The target is a putative pterin-4-alpha-carbinolamine dehydratase from Alteromonas mediterranea: MATKLVESEIENKLEALNALITDDTPWERSGDSIKKTFTFKSFIRAFGWMSQMAIWAEKLKHHPEWFNVYNKVEVTLTTHDAGGLTELDFSLAEKMEKFK

The starting design is a 94-residue minibinder: SITELIIAELERQIAEVLAKIFKHDNHILALEAQIDGLENSGDANSPATQGKIRAKQAKIDAHLDIVIDLFTELFGLMELLFKNFRKLAAERAQ

The predicted pose of the binder on its target:
């Protein structure tokens, strides 16, 4: 079970994560979660990317909350068992950015 | 281990199928842009222009038929991959 991060670790990891982005949309802290809406060129791109992320989620044993309408995917990452953010939330977010 | 070799091969096949899906999607996007250009042309309503639009829509449909088959293949590979993830975890617990 992953360990809940302290505030300074969250700040550092969020800053590092947002240094990876290639669009104008940073990840944002929302309470015990981090959130980002991804926009793709088509529904096929969005769903293909979600399928890639499903594989990474299964490898990490950590799965996103997400909502998809057409070419947009609203992602929320949190670790329910830890009651907040863990390294797994940031690891999955990094894959989401890498394979966008 | 044999399970690790199977996982690596499944991951390779999944990457290949995704690449094919995205290649077909690139063709669809290009055809959609061409249709948009024809629809916004000064002769959009002519029989010749409408014929070109219908031909491009038929090509999009053909790409979509292929994409359907590729997603079917993708999900079959993912099912096998996830079974092997569980098998590997069980092997490592011993």
């Amino acid at each position: 079970m992953a360990t809940k991060l302290v505030e300074s670790e969250i700040e550092n990891k969020l800053e590092a994560l947002n240094a990876l982005i290639t669009d104008d949309t940073p990840w944002e802290r929302s309470g015990d979660s981090i959130k980002k809406t991804f926009t793709f060129k088509s529904f096929i791109r969005a769903f293909g990317w979600m399928s890639q992320m499903a594989i990474w989620a299964e490898k990490l044993k950590h799965h996103p909350e997400w909502f998809n309408v057409y070419n947009k995917v609203e992602v929320t990452l949190t670790t329910h068992d830890a009651g907040g953010l863990t390294e797994l939330d940031f690891s999955l977010a990094e894959k989401m950015e890498k394979f966008k | 281990s044999i399970t690790e070799l199977i996982i690596a091969e499944l991951e390779r096949q999944i990457a290949e199928v995704l690449a094919k899906i995205f290649k077909h999607d690139n063709h669809i996007l290009a055809l959609e842009a061409q249709i948009d250009g024809l629809e916004n042309s000064g002769d959009a309503n002519s029989p010749a222009t409408q014929g070109k639009i219908r031909a491009k829509q038929a090509k999009i449909d053909a790409h979509l038929d292929i994409v359907i088959d590729l997603f079917t293949e993708l999900f079959g590979l993912m099912e096998l991959l996830f079974k092997n993830f569980r098998k590997l975890a069980a092997e490592r617990a011993q």

The site is a largely helical stretch of the target. K41, S42 and R45 form a polar, basic end; I44, F47, G48 and I55 give the middle a mostly nonpolar surface, interrupted by S51 and Q52; and E58, K59 and K61 form a second charged end. The structures here are computed, and every statement about binding is a prediction drawn from them, not a measurement.

The binder lays two helices along this surface. On helix 1, E11 forms a salt bridge with target K59, I14 rests against target I55, and L18 and F22 cover target G48 and its neighbours. Binder D25, N26 and L29 meet the basic end. On helix 2, V67, F71 and F75 cover target I44 and F47, while binder M78, L81, F82 and F85 gather around target I55, E58 and K59. Each variant is compared with the reference, meaning the best design so far, and swaps always refer to the binder.

F22Y/G37A/A89D is predicted to be slightly beneficial and becomes the reference. Binder Y22 keeps the phenylalanine's seat on target R45 and G48, and its hydroxyl adds a hydrogen bond to the backbone of target W49. Binder D89 forms a salt bridge with target K61, which alanine could not do, while position 37 stays off the interface. Either new polar contact could account for the small gain.

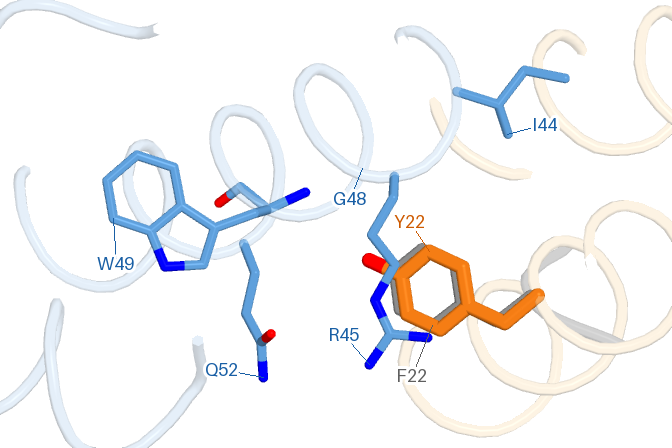
F22Y beside target I44, R45, G48, W49 and Q52, with the old side chain in gray, the new one in orange and target residues in blue. The close-ups each come from a single predicted structure, whose polar contacts are dashed; a bond that most other predictions lack is treated as absent in the text.

The prediction for L64G/F75S/F85W is deleterious. Serine gives up the contact of binder F75 with target F47, and glycine loses a light touch on target I44. Binder W85 adds target I55 to its partners, but binder L81 lets go of that residue. Stripping nonpolar surface and placing glycine in a helix probably cost more than the larger ring, or a new hydrogen bond from binder N26 to target K41, can return.

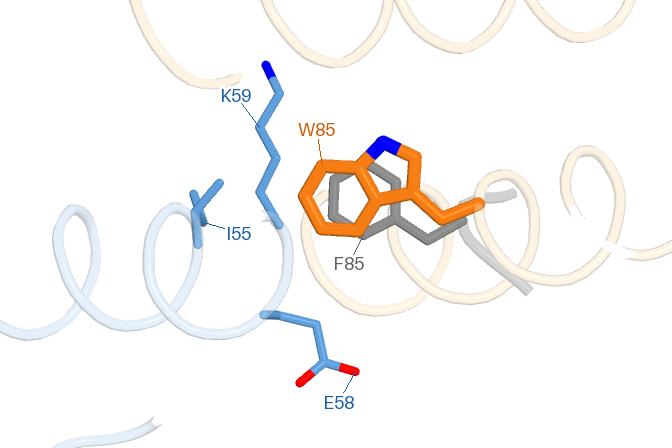
F85W with target I55, E58 and K59.

L18W/V67L/F85W is predicted to be strongly deleterious. In the reference, binder L18 lies on target G48 and Q52, binder V67 on target I44, and binder F85 on target E58 and K59. With all of them enlarged, the binder can no longer be placed reliably. Crowding is a reasonable guess, but there are no trustworthy new contacts to check it against.

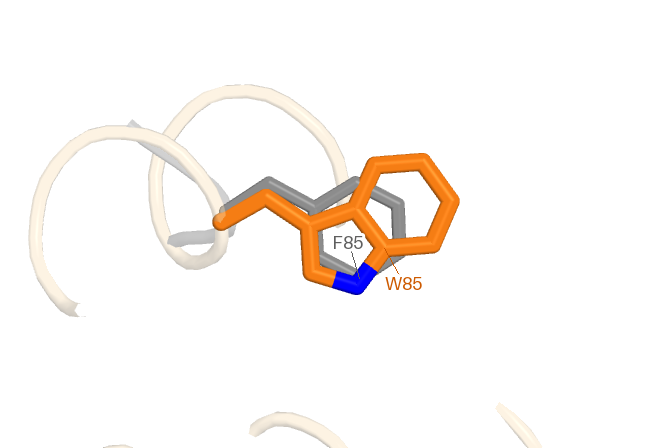
F85W, with the old binder laid onto the new pose.

Y22H/V67F/M78S also comes out strongly deleterious in the prediction, and its docking is uncertain. It replaces the tyrosine that reaches the target W49 backbone, puts a bulky ring where valine meets target I44, and removes the methionine lying across target S51 and I55. Any of these could unseat the binder.

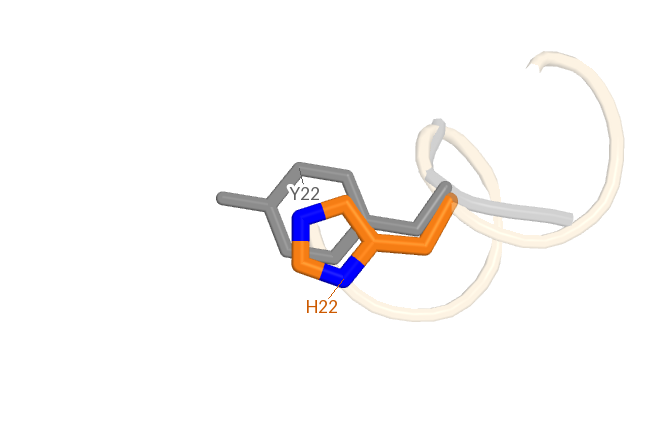
Y22H, shown by superposing the old binder on the new pose.

For D25L/L29Y/F85W, the computed effect is strongly deleterious, with no dependable arrangement of the complex. Binder D25 normally hydrogen bonds to target S42 and leans on I44, and binder L29 lies against target K41. Leucine cannot make that hydrogen bond and removes a negative charge from a basic neighbourhood, which may matter, though the two larger rings could share the blame.

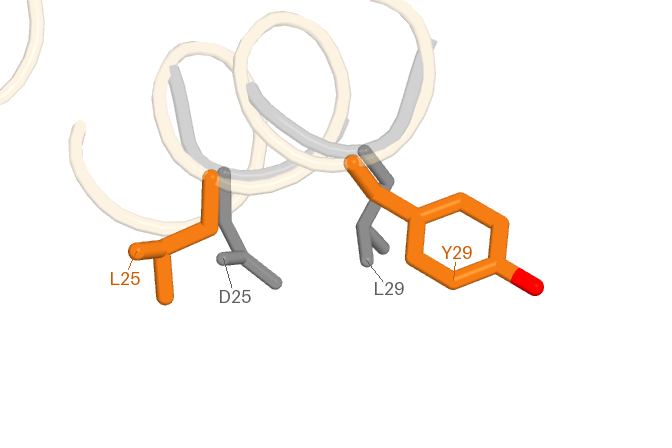
D25L and L29Y, with the old binder overlaid on the new pose.

L18F/N26D/V67I is predicted to be neutral, so the reference stands. Binder F18 extends the leucine's footprint to target S51 and I55. Binder D26 forms salt bridges with target K41 and R45, where the reference's asparagine has no lasting partner, and binder Y22 picks up hydrogen bonds to target G48 and Q52. Against that, binder I67 only grazes target I44 and binder L81 leaves target I55, so gains and losses may cancel.

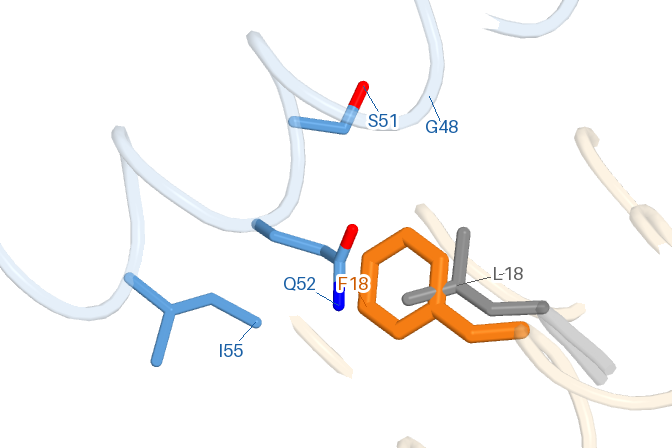
L18F among target G48, S51, Q52 and I55.

With I21L/L81W/F82R, the expected effect is deleterious. Binder W81 spreads from target I55 onto E58 and K59, but binder R82 keeps none of the phenylalanine's packing against target I55 and E58. Binder L21 loses a faint contact with target I44, and binder I14, Y22 and F85 also shed packing. A flexible, charged side chain seems a poor substitute for the ring at 82, although the tryptophan could also be displacing its neighbours.

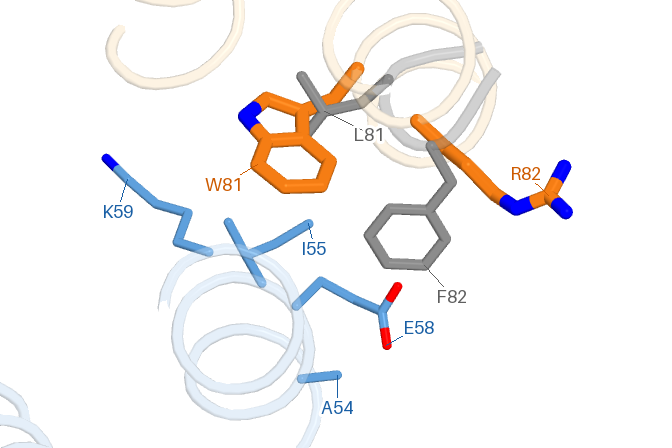
L81W and F82R next to target A54, I55, E58 and K59.

A15E/K20E/H27K/A55E is neutral by prediction and is not kept. None of the original residues holds the target, and afterwards only binder E15 brushes target Q52 and F99. Binder D25 and N26 gain polar contacts with target R45, while binder L29, V67 and F85 lose some packing. Rearranging these peripheral charges appears to make little net difference.

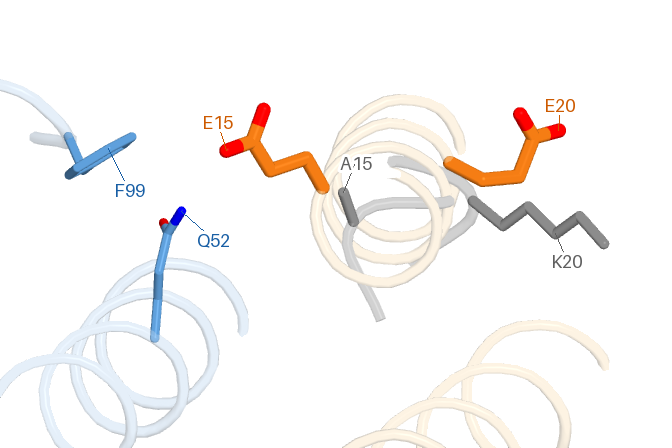
A15E and K20E, with target Q52 and F99.

L18F/K20Q/H27K/V67I is predicted to be deleterious, and the binder's position becomes uncertain. The swaps at 18 and 67 alter residues that sit on target G48, Q52 and I44, whereas binder 20 and 27 have no regular partners in the reference. L18F and V67I were tolerated alongside N26D, so the aspartate may have been compensating for them, but the contacts cannot settle this.

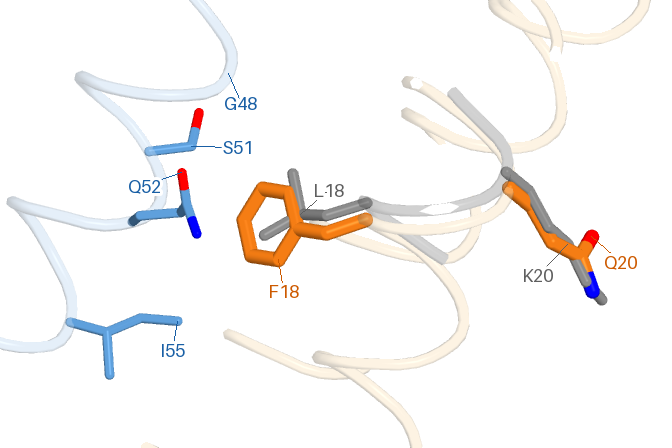
L18F and K20Q, with target G48, S51, Q52 and I55.

N26D/D36K/N84Y is predicted to be beneficial, and all three swaps pass into the reference. Binder D26 makes a salt bridge with target R45 where asparagine was unengaged, and binder F85 now reaches target I55 as well. Binder positions 36 and 84 stay clear of the target. An acid facing the basic end is the most direct explanation, though it is not tested alone.

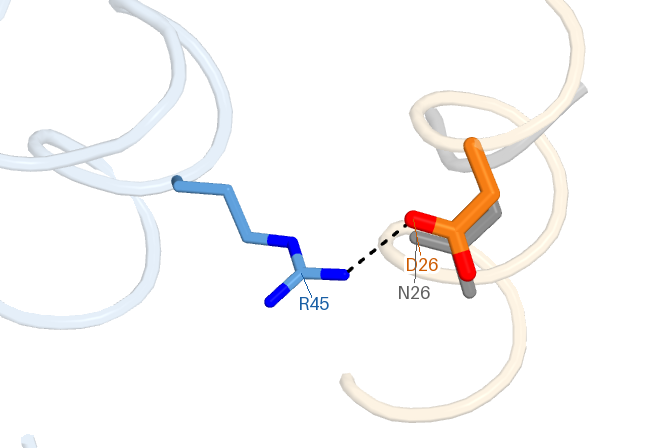
N26D and target R45.

The single swap K87I is computed to be neutral and is left behind. Neither lysine nor isoleucine engages the target from here. Elsewhere, binder F71 gains contact with target G48 and binder F85 loses it with target I55, apparently an even trade.

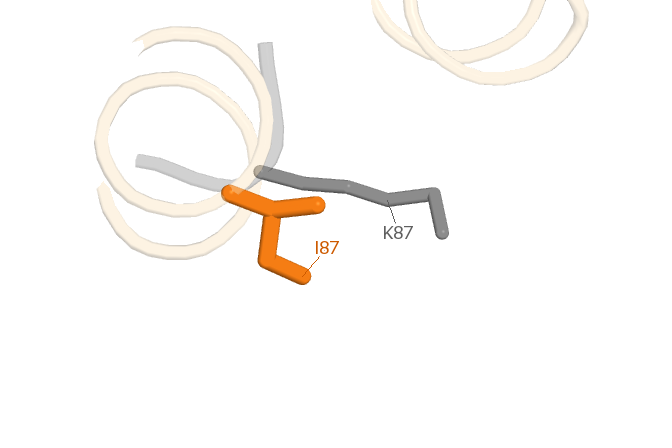
K87I on the binder.

For A15E/Q34E/L64N/T72I, the prediction is beneficial, making this the new reference. Binder E15 just reaches target Q52, binder N64 skims target I44 as the leucine did, and binder 34 and 72 have no persistent target contact before or after. These contacts do not explain the gain. In this model, the salt bridge from binder D26 goes to target K41.

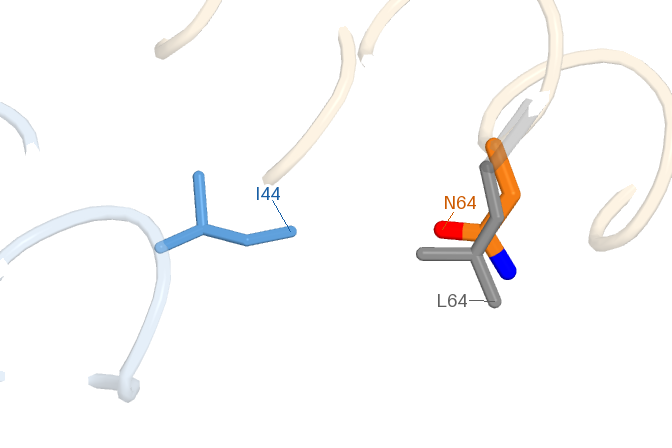
L64N near target I44.

L18F/D26N/E39R/F85W has a deleterious predicted effect. Going back to asparagine at binder 26 reduces the salt bridge with target K41 to a glancing contact. Binder F18 again adds target S51 and I55, and binder Y22 gains hydrogen bonds, but binder M78 comes off target S51 and binder L81 off target I55. Binder W85 has the same partners as the phenylalanine, and R39 has none. Losing the charge pair is a plausible cause, perhaps compounded by disturbed packing on helix 2.

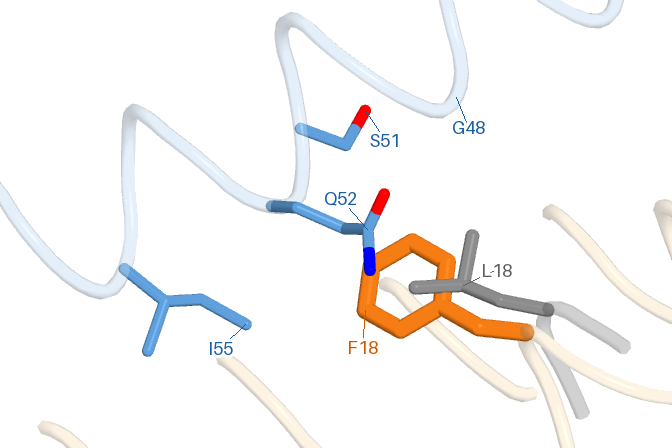
L18F facing target G48, S51, Q52 and I55.

On its own, L18F is predicted to be neutral, and leucine stays. The ring keeps target G48 and Q52 and adds S51. Binder Y22 engages target Q52 and binder D25 pairs with target R45, while binder F85 slips off target I55. So phenylalanine fits without any evident advantage, which suggests that the deleterious variants containing it owe their result to the other swaps or to the combination.

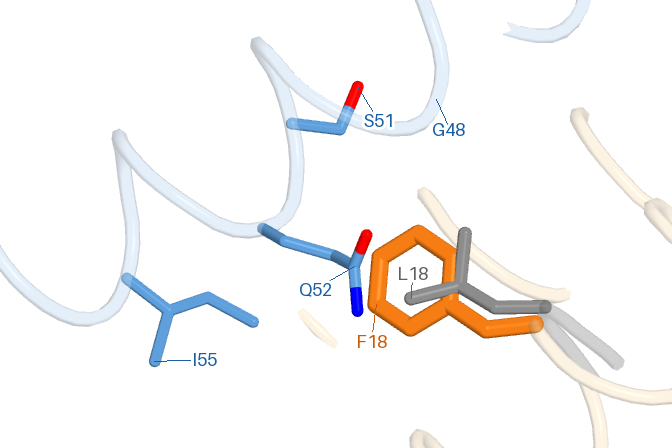
The lone L18F swap with target G48, S51, Q52 and I55.

Y22T/F82M/D89L is predicted to be strongly deleterious. Binder T22 still touches target R45 but neither covers G48 nor bonds to the W49 backbone. Binder L89 lies against target K61 with no charge to pair with it, while binder M82 preserves the contacts with target I55 and E58. The losses at 22 and 89 look the likeliest causes. Glycine leaves a shallow hollow on a helix, which a ring can cover better than a short threonine.

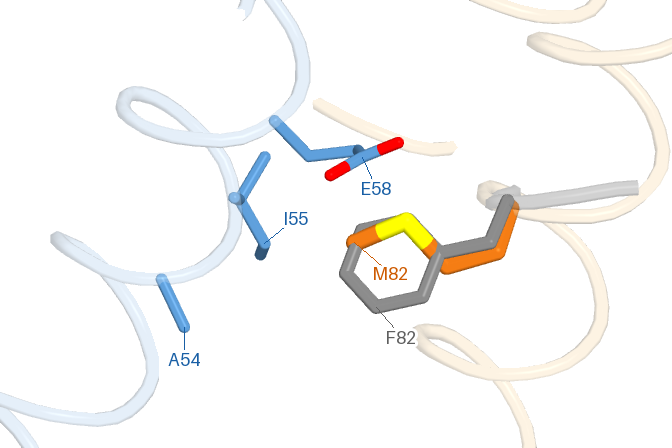
F82M beside target A54, I55 and E58.

The modelled effect of A30D/F75H/F82L is deleterious. Binder H75 only brushes target F47 and S51, where phenylalanine sat against F47, and binder L82 retains target E58 but loses I55. Binder D30 makes no contact. The salt bridges from binder E11 to target K59 and from binder D89 to target K61 also disappear, so weaker nonpolar packing may loosen that end of the interface.

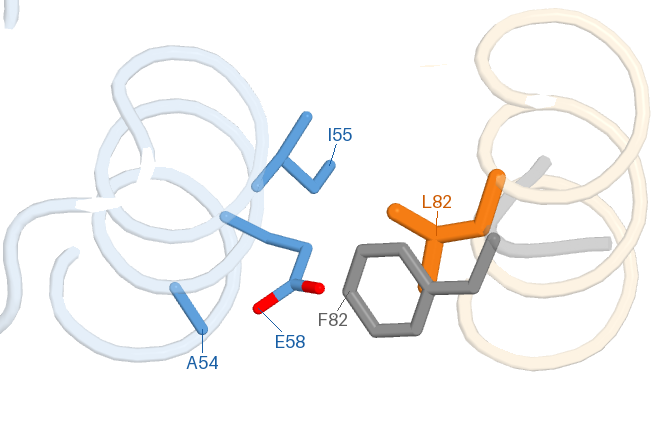
F82L beside target A54, I55 and E58.

I14V is predicted to be beneficial and enters the reference. Valine rests on target I55 just as isoleucine did, while further along binder D25 gains a salt bridge with target R45 and binder F71 settles onto target G48. Here the credit belongs to a single swap. Trimming a methyl group may let the helices seat better, although both added contacts also appear in deleterious variants and cannot be the whole explanation.

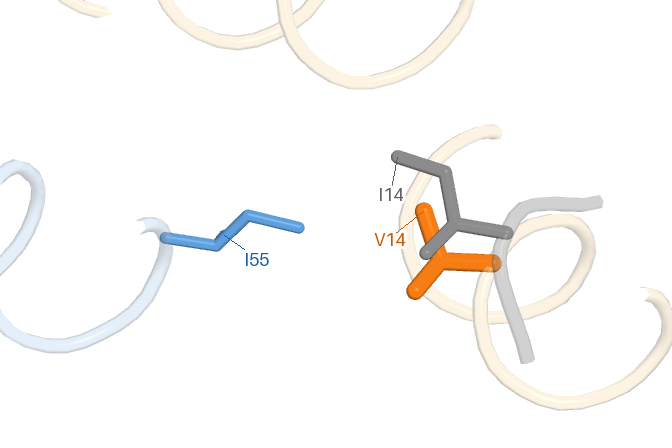
I14V against target I55.

Y22Q/N64R/F71L is strongly deleterious by prediction. Binder Q22 keeps only target R45, losing G48 and the hydrogen bond to W49. Binder L71 keeps target F47 but loses I44 and G48, and binder R64 gives up a marginal contact with target I44. Removing rings from both helices around target G48 probably undermines the centre of the interface.

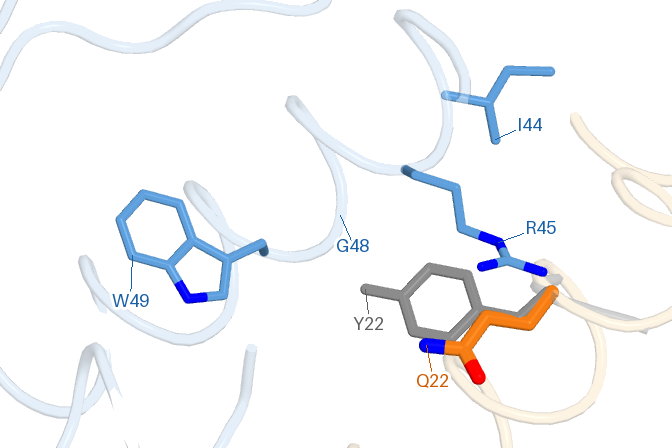
Y22Q with target I44, R45, G48 and W49.

The best design overall carries I14V/A15E/F22Y/N26D/Q34E/D36K/G37A/L64N/T72I/N84Y/A89D. Together these swaps are predicted to be strongly beneficial relative to the start, and the interface is modelled with confidence. Its sequence is: SITELIIAELERQVEEVLAKIYKHDDHILALEAEIKALENSGDANSPATQGKIRAKQAKIDAHNDIVIDLFIELFGLMELLFKYFRKLDAERAQ

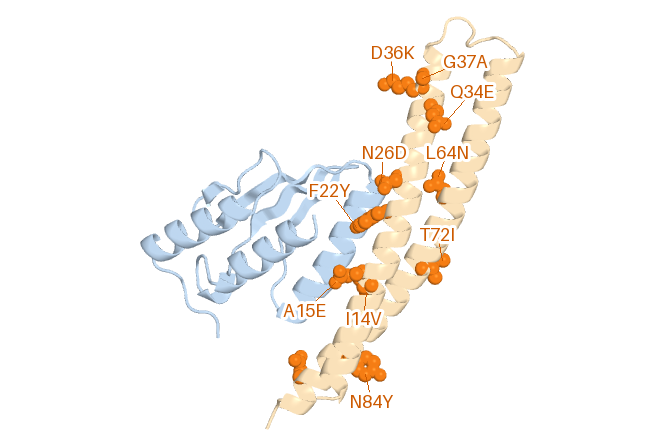
The whole final complex, with the target in pale blue, the binder in pale orange and side chains that differ from the start as orange spheres.

Against this target, the predictions favor a nonpolar, aromatic centre with acids at both ends. In the centre, binder Y22 covers target R45 and G48 and bonds to the W49 backbone, while binder F71 and F75, with V67 alongside, cover target I44 and F47. Binder M78, L81, F82 and F85 supply hydrophobic side chains around target I55. Valine is preferred to isoleucine at binder 14, and either leucine or phenylalanine serves at 18. At the ends, the favored arrangement sets binder D25 and D26 against target S42 and R45, with K41 nearby, and binder E11 and D89 against target K59 and K61.

The predictions disfavor variants that trade the rings at binder 22, 71, 75 or 82 for smaller or more polar side chains, or that remove the acids at 25, 26 or 89. Extra bulk shows no predicted benefit either, since every variant with tryptophan at binder 18, 81 or 85 is deleterious. These warnings all come from combined swaps, so they are firmer as a pattern than for any one position.